# Redesigning an antibody Fv against an Lrp/AsnC ligand binding domain-containing protein

The target, from *Tateyamaria omphalii*: MTTCVFIQIRCRPGSTYKVAEEIALREIHSELYSTSGDYDLLTKVYIPEGQDVGKYINDELLDIEGIERSLTTMTFKVF

The starting Fv, numbered sequentially along each chain: VH: EVKLQESGGGLVQPGGSLKLSCATSGFNIEEANLYWVRQTPEKRLEWVAYITYVFGYIYYPDTVKGRFTISRDNAKNTLYLQMSRLKSEDTAMYYCARFRFPSNRTYWGQGTTVTVSS VL: DIVLTQSPSSLSASLGDTITITCHASQNVNNRLSWYQQKPGNIPKLLIYKASNLHTGVPSRFSGSGSGTGFTLTISSLQPEDIATYYCQQSRQSPRTFGGGTKLEIK

Co-folded model of the target and the binder:
């Protein structure tokens, strides 16, 4: 069973485009948007079956240069 | 099964142009990042261009920026590299490739040779 | 760009030897370093990803180690089929870059 999560990412000033490019190159996301407000990017990620969600995100996403913080939202059901 | 096959290489004079094609099969080209990589006669590997499937983000190194154009035709499952104002330094074997970073899956075509000689 | 410097550029060794190849990154790449093997006449083949993980089907006599800026590929019990050029490659940031290659010959 593949877990779907949404991750809001706040980037260091001036880094948002570079962070978005790196996310795209890693192919870990299914969708990626720029957003307004406290966060700069919103990405949808399917977590591979058998992976710890927190560890996967830390290992595959959060080492990108320019990320200041992130907020992960778990999903349970698609309507 | 993933397959990539390059074509369009050949001998060209400095200042000339070539368009390379990469026929793809076995995956959805619309959901793949795709790459051109060249190997020089000295056996150095160099990224030449890539295009992401999200936003169609395109990268070129300074050595080819302004001279090479990567594109794809999703309906034909084909990746292209338009090369212009070719220099002798562009002589290489040109591969199209799919790299899934950080995954352990990499796919290369067999390559097509470009020789720029006067 | 992150420059990867491989050492040595070439080496010659005997069957059964253990050899090491190093790759130095000009900037921190965490563990995002891969090793490729290119046998004569063939396309490059992934050996190791994320510094130390063997790709499926790669013999266990290949191993990788390191993090940050210093990385090592070790090949033990050298076999005739190990004649190849070996490349490191970083995927920590754009643009991805390759090392200059290490040519391995077996006496």
């Amino acid at each position: 069973m593949t877990t779907c999560v949404f991750i809001q990412i706040r980037c260091r000033p001036g880094s948002t485009y570079k962070v978005a490019e790196e996310i795209a190159l890693r192919e870990i996301h299914s969708e990626l948007y720029s957003t307004s407000g406290d966060y700069d990017l919103l990405t949808k990620v399917y977590i591979p079956e058998g992976q710890d969600v927190g560890k996967y995100i830390n290992d595959e996403l959060l080492d990108i240069e320019g990320i200041e913080r992130s907020l992960t939202t778990m999903t349970f059901k698609v309507f | 099964e993933v397959k990539l096959q390059e074509s369009g290489g050949g001998l060209v004079q400095p200042g000339g142009s070539l368009k390379l094609s990469c026929a793809t099969s076995g995956f959805n080209i619309e959901e793949a990042n795709l790459y051109w990589v060249r190997q020089t006669p000295e056996k150095r590997l160099e990224w030449v261009a890539y295009i992401t499937y999200v936003f169609g983000y395109i990268y070129y190194p300074d050595t080819v920026k302004g001279r090479f154009t990567i594109s794809r035709d999703n309906a034909k499952n084909t990746l292209y590299l338009q090369m212009s104002r070719l220099k002798s330094e562009d002589t290489a074997m040109y591969y199209c490739a799919r790299f899934r970073f950080p995954s352990n899956r990499t796919y290369w075509g067999q390559g097509t040779t470009v020789t720029v000689s006067s | 760009d992150i420059v990867l410097t491989q050492s040595p550029s070439s080496l010659s060794a005997s069957l059964g030897d253990t050899i090491t190849i190093t790759c130095h990154a000009s900037q921190n790449v965490n563990n995002r370093l891969s090793w490729y093997q290119q046998k004569p006449g063939n396309i490059p083949k992934l050996l190791i990803y994320k510094a130390s993980n063997l790709h499926t089907g790669v013999p266990s006599r290949f191993s990788g180690s390191g993090s940050g800026t210093g990385f090592t590929l070790t090949i033990s019990s050298l076999q005739p089929e190990d004649i190849a050029t070996y490349y490191c490659q970083q995927s920590r940031q754009s643009p991805r870059t390759f090392g200059g290659g290490t040519k391995l010959e077996i006496k």

Every structure and binding outcome here is predicted by computation rather than measured.

## Design 1

What follows from R to L at light position 32, in CDR-L1?

The modelled interaction gets weaker. The arginine forms salt bridges with target E60 and D63 and a hydrogen bond to the D59 backbone, whereas leucine only grazes R26 and D63. Pairing with these acids apparently outweighs any repulsion from target R26.

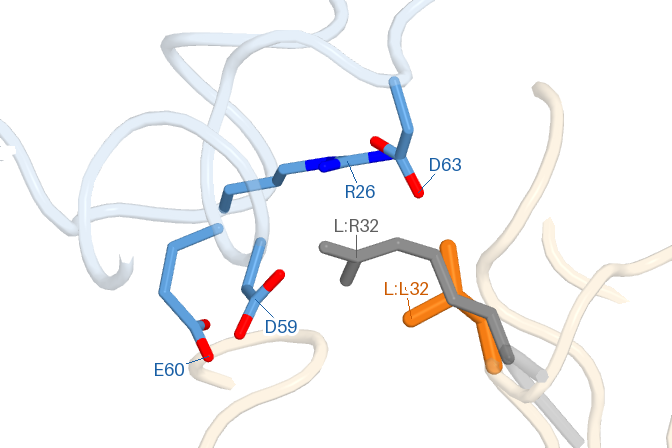
Light R to L at position 32 near target R26, D59, E60 and D63, with the old side chain gray, the new orange and the target blue. Each close-up shows one of several predicted models, with close polar atoms joined by dashes; the text counts only contacts that most of the models share.

## Design 2

How does P to K at heavy position 102, in CDR-H3, fare?

It strengthens the modelled interaction and becomes the running best. Proline skims target R26 and E60, while lysine rests against E27. The light R92 backbone gains a hydrogen bond to target R26, though heavy R98 loses its salt bridge to E27. Removing proline may let the loop settle better.

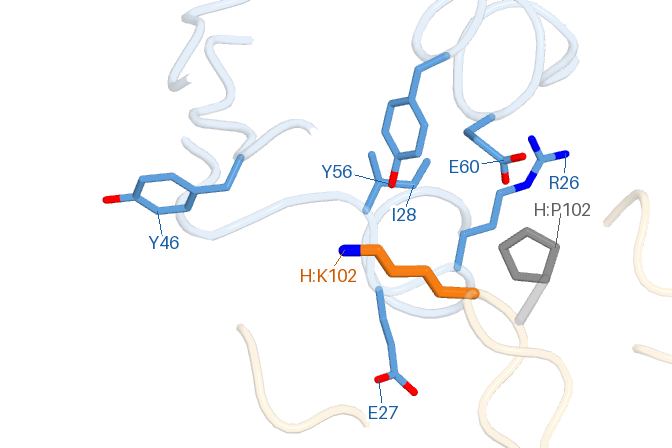
Heavy P to K at position 102 near target R26, E27 and E60.

## Design 3

What about heavy F to W at position 55 and R to I at 100, with light R to K at 92 and R to Y at 96?

Together they give a stronger modelled interaction and a new running best. Heavy W55 lies against target A20 instead of L32, and heavy I100 gives up a salt bridge to E27. Light K92 keeps the salt bridge to target E65, light Y96 hydrogen-bonds to E22 in place of a salt bridge, and light S94 gains bonds to K18. Less positive charge crowds target R26, which may help, but no substitution is isolated.

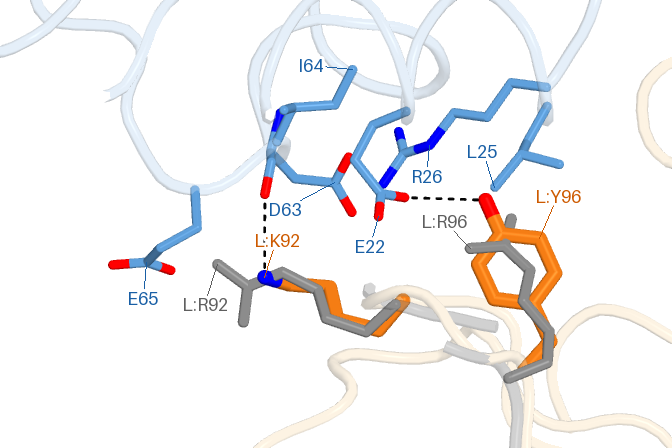
Light R to K at position 92 and R to Y at 96 near target E22, L25, R26, D63 and E65.

## Design 4

What comes of heavy E to F at position 31, Y to G at 35 and F to L at 101, plus light S to T at 91?

The modelled interaction weakens. Heavy L101 gains packing against target R26, but heavy F31 makes no lasting contact and light T91 hardly any. Glycine removes heavy Y35's cover of target L25, a plausible cost, and heavy Y50 loses its hydrogen bond to E21.

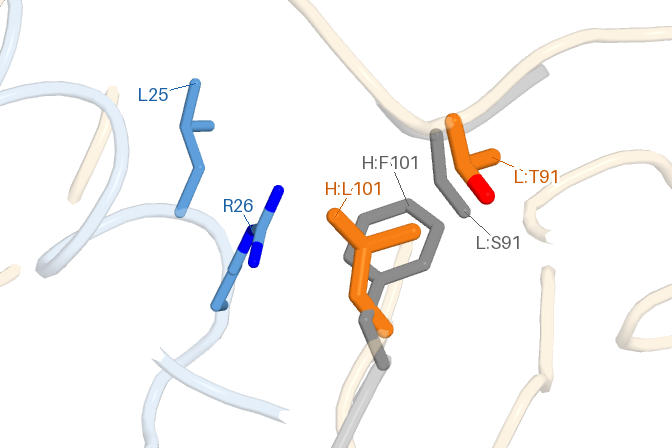
Heavy F to L at position 101 and light S to T at 91 near target L25 and R26.

## Design 5

How do heavy T to L at position 52 and Y to K at 53, with light Q to S at 93, compare?

The modelled interaction gets stronger, making this the running best. In CDR-H2, heavy L52 keeps contact with target L25 but leaves A24, and heavy K53 turns packing against E27 into a salt bridge. Light 93 stays marginal. Matching nonpolar to nonpolar and base to acid could explain the gain.

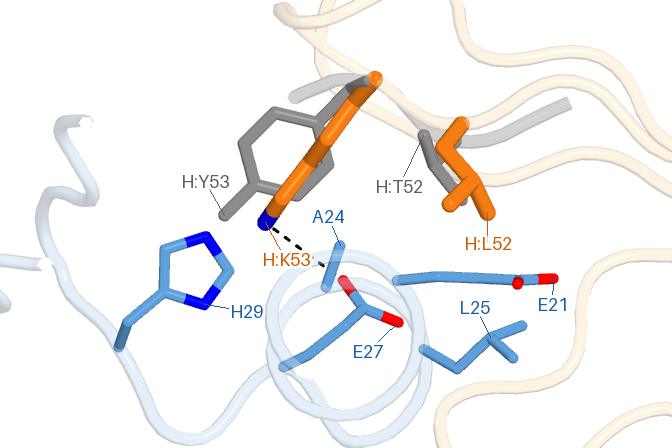
Heavy T to L at position 52 and Y to K at 53 near target A24, L25 and E27.

## Design 6

What does Y to K at heavy position 50, in CDR-H2, do?

A weaker modelled interaction results. Tyrosine hydrogen-bonds to target E21 and covers L25, whereas lysine offers only a salt bridge to E21. Heavy K53 and W55 also lose contacts. The ring's packing seems worth more than the added charge.

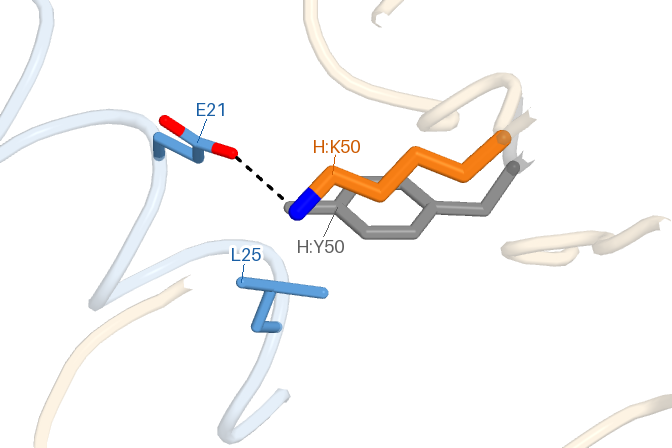
Heavy Y to K at position 50 near target E21 and L25.

## Design 7

What is the effect of heavy V to D at position 54, I to R at 100 and N to Y at 104?

This design strengthens the modelled interaction and takes over as the running best. Unlike the disengaged valine, heavy D54 nestles against target A24 and H29, hydrogen-bonding to the histidine. Heavy R100 takes over the salt bridge to E27 from heavy K53, while heavy 104 remains out of contact. The new polar pairings may account for the improvement.

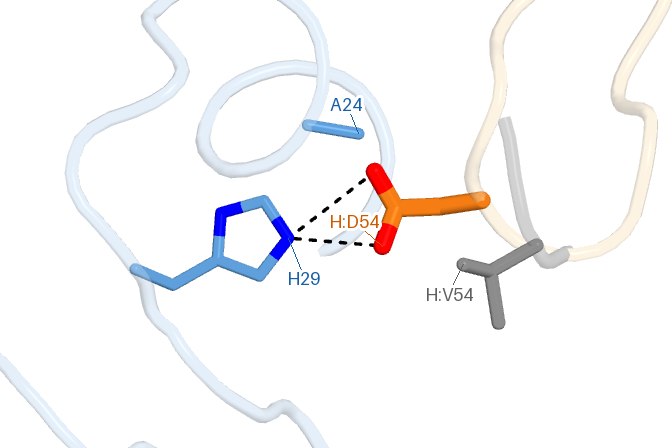
Heavy V to D at position 54 near target A24 and H29.

## Design 8

What happens with heavy N to H at position 33, W to K at 55 and F to H at 101?

The modelled interaction gets weaker. Both histidines add packing and hydrogen bonds around target L25 and E27. However, lysine abandons the tryptophan's hold on target A20 and A24, heavy D54 loses its bond to H29, and heavy Y35 leaves L25. These losses probably dominate.

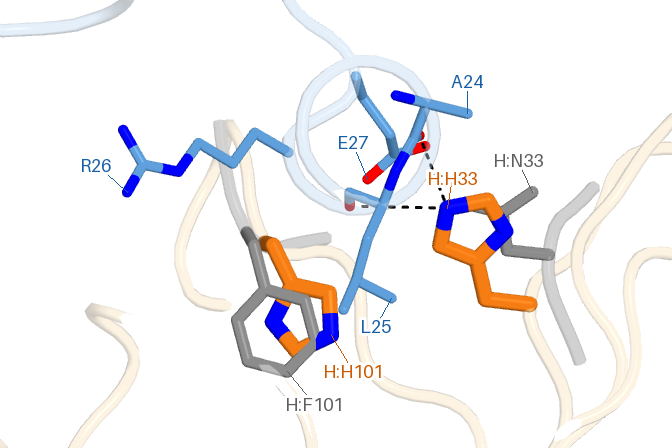
Heavy N to H at position 33 and F to H at 101 near target A24, L25, R26 and E27.

## Design 9

Where do heavy K to S at position 53 and light R to D at 32, K to Y at 92 and P to Y at 95 lead?

The modelled interaction becomes far weaker. No reliable binding arrangement emerges, so the new contacts are unknown. Light R32 and K92 both engage target D63 in the running best, and an aspartate facing E60 and D63 would plausibly be repelled.

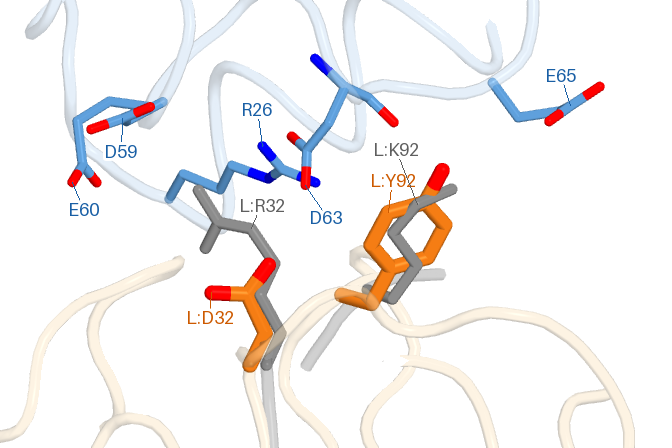
Light R to D at position 32 and K to Y at 92, overlaid on the earlier pose near target R26, E60 and D63.

## Design 10

How do heavy R to I at position 100 and K to S at 102, with light H to Q at 55, perform?

The modelled interaction stays about level. Heavy I100 drops the salt bridge to target E27. Heavy S102 preserves lysine's backbone-to-backbone bond with R26 and adds a bond to E27's backbone and contact with I28, perhaps compensating. Light 55 stays clear of the target.

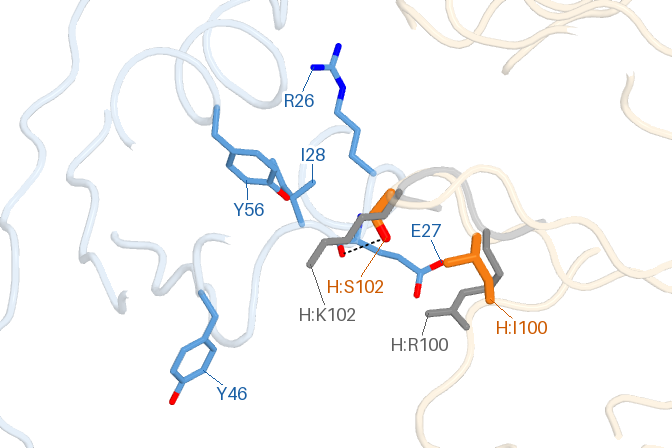
Heavy R to I at position 100 and K to S at 102 near target R26, E27 and I28.

## Design 11

What about heavy L to M at position 34, with light N to Y at 31 and S to T at 91?

Little changes in the modelled interaction. Heavy 34 and light 31 make no lasting target contact before or after, and light T91 only brushes target E22 and R26.

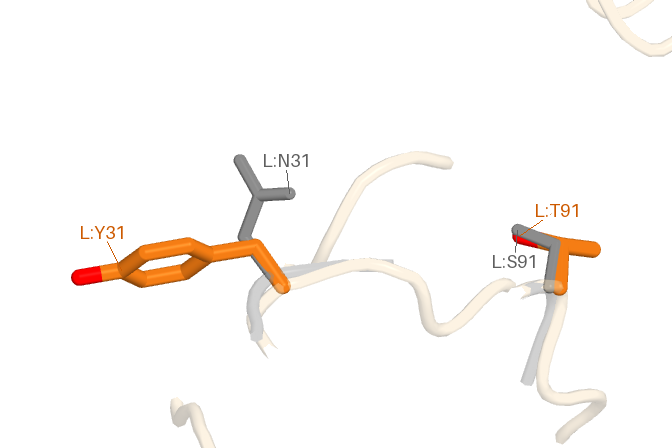
Light S to T at position 91 and N to Y at 31, with no target residue close enough to draw.

## Design 12

What results from heavy G to D at position 56, I to K at 58 and R to I at 100?

The modelled interaction holds roughly steady. Neither CDR-H2 position engages the target, and heavy I100 again forfeits the salt bridge to target E27, suggesting that this bridge is dispensable.

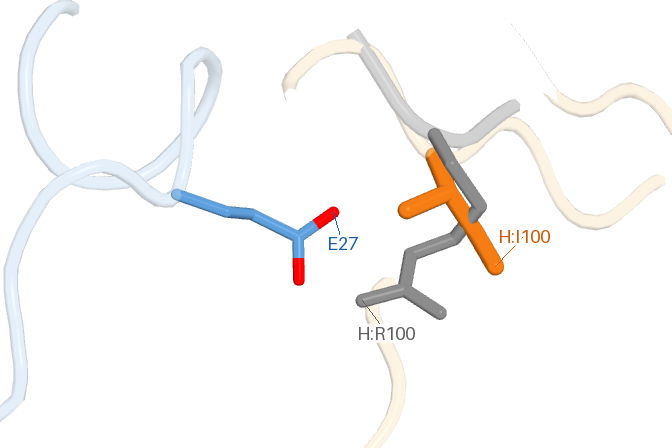
Heavy R to I at position 100 near target E27.

## Design 13

How do heavy N to Y at position 33, W to Y at 55 and K to F at 102 fare?

They leave the modelled interaction much weaker. Heavy Y33 presses against target A24, L25 and E27 but loses asparagine's bond to the A24 backbone. Heavy F102 still touches E27 but loses the backbone bond to R26, and heavy Y55 and D54 disengage. Bulk at heavy 33 may push neighboring CDR-H2 away.

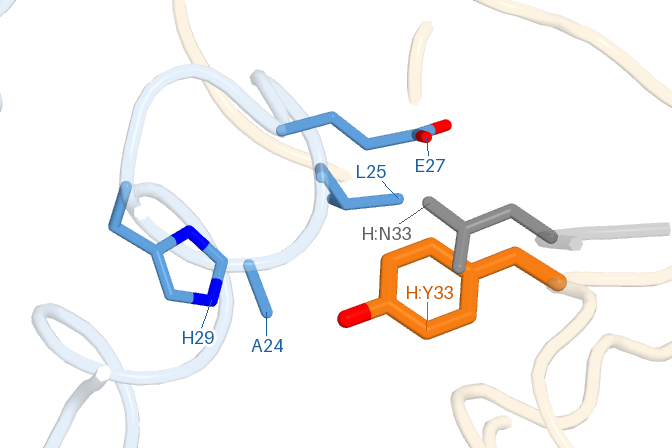
Heavy N to Y at position 33 near target A24, L25, E27 and H29.

## Design 14

What follows from heavy Y to L at position 50, D to S at 54 and F to L at 99, plus light R to K at 32?

The modelled interaction weakens. Heavy L50 retains target L25 but cannot hydrogen-bond to E21, heavy S54 loses the bond to H29, and heavy 99 loses a faint touch on E27. Light K32 pairs with target E60 but not D63, perhaps because it lacks arginine's broad charged tip. Any of these could contribute.

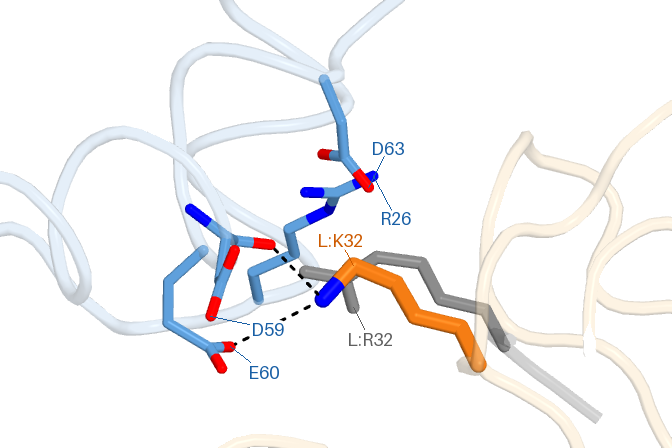
Light R to K at position 32 near target R26, D59, E60 and D63.

## Design 15

What comes of heavy N to K at position 33 and K to T at 102, with light S to D at 94 and P to W at 95?

The modelled interaction weakens sharply, and the Fv cannot be placed with confidence. In the running best, light S94 hydrogen-bonds to target K18, E21 and E22. Aspartate might be repelled by those glutamates, but the other substitutions could also disrupt the fit.

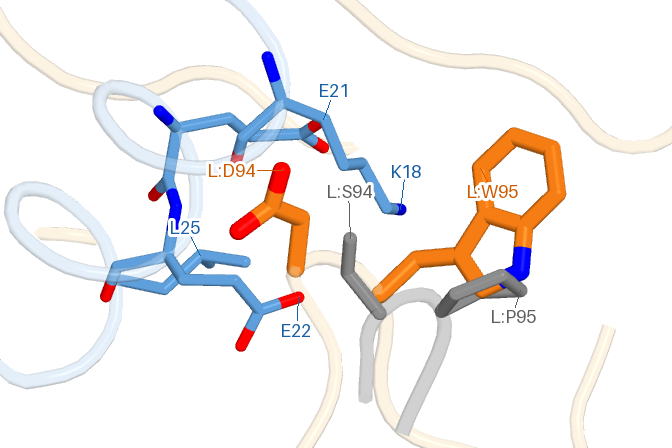
Light S to D at position 94 and P to W at 95, overlaid on the earlier pose near target K18, E21, E22 and L25.

## Design 16

What does S to Q at light position 93, in CDR-L3, do?

It leaves the modelled interaction essentially unchanged. Serine skims target K18 and E22, and glutamine skims E22 and E65, so this position seems peripheral.

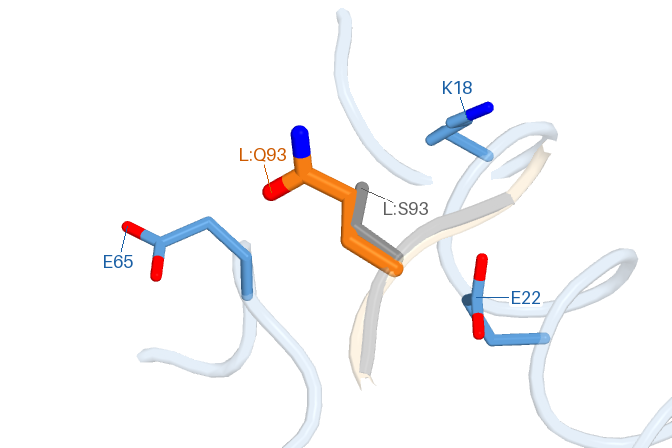
Light S to Q at position 93 near target K18, E22 and E65.

## What the predictions favor

Design 7 is the overall best, with a confidently modelled interaction far stronger than the start's: VH: EVKLQESGGGLVQPGGSLKLSCATSGFNIEEANLYWVRQTPEKRLEWVAYILKDWGYIYYPDTVKGRFTISRDNAKNTLYLQMSRLKSEDTAMYYCARFRFKSYRTYWGQGTTVTVSS VL: DIVLTQSPSSLSASLGDTITITCHASQNVNNRLSWYQQKPGNIPKLLIYKASNLHTGVPSRFSGSGSGTGFTLTISSLQPEDIATYYCQQSKSSPYTFGGGTKLEIK

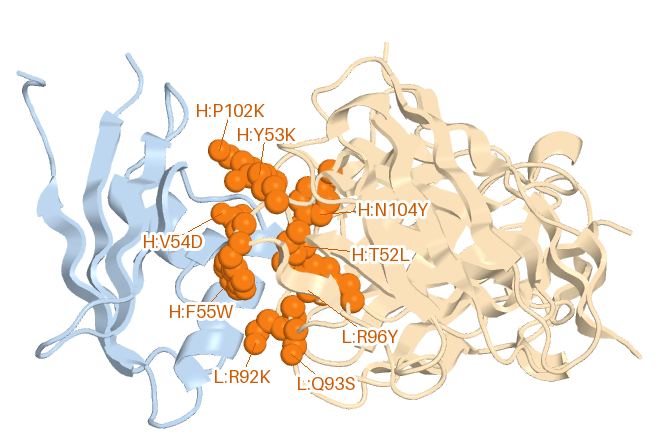
The final complex, with the target pale blue, the binder pale orange and side chains that differ from the start as orange spheres.

The predictions favor covering the target's helical patch at A20, A24 and L25 with aromatic or nonpolar side chains: heavy Y35, Y50, L52 and W55, and light Y96. Heavy Y50 and light Y96 also hydrogen-bond to target E21 and E22. Around target E60 and D63, they favor basic residues: light K50, K92 and especially R32.

Compact polar residues suit heavy 33, heavy 54 and light 94, where N, D and S respectively reach the target's A24 backbone, H29 and the K18/E21/E22 cluster. Heavy 102 accommodates K or S, both bonding backbone to backbone with target R26, while heavy 100 and light 93 appear tolerant.

The predictions argue against replacing light R32 with leucine or trading heavy Y50's ring for a charge. Less certainly, since these substitutions come in groups, they discourage larger residues at heavy 33, losing heavy Y35 or W55, and acids at light 32 or 94.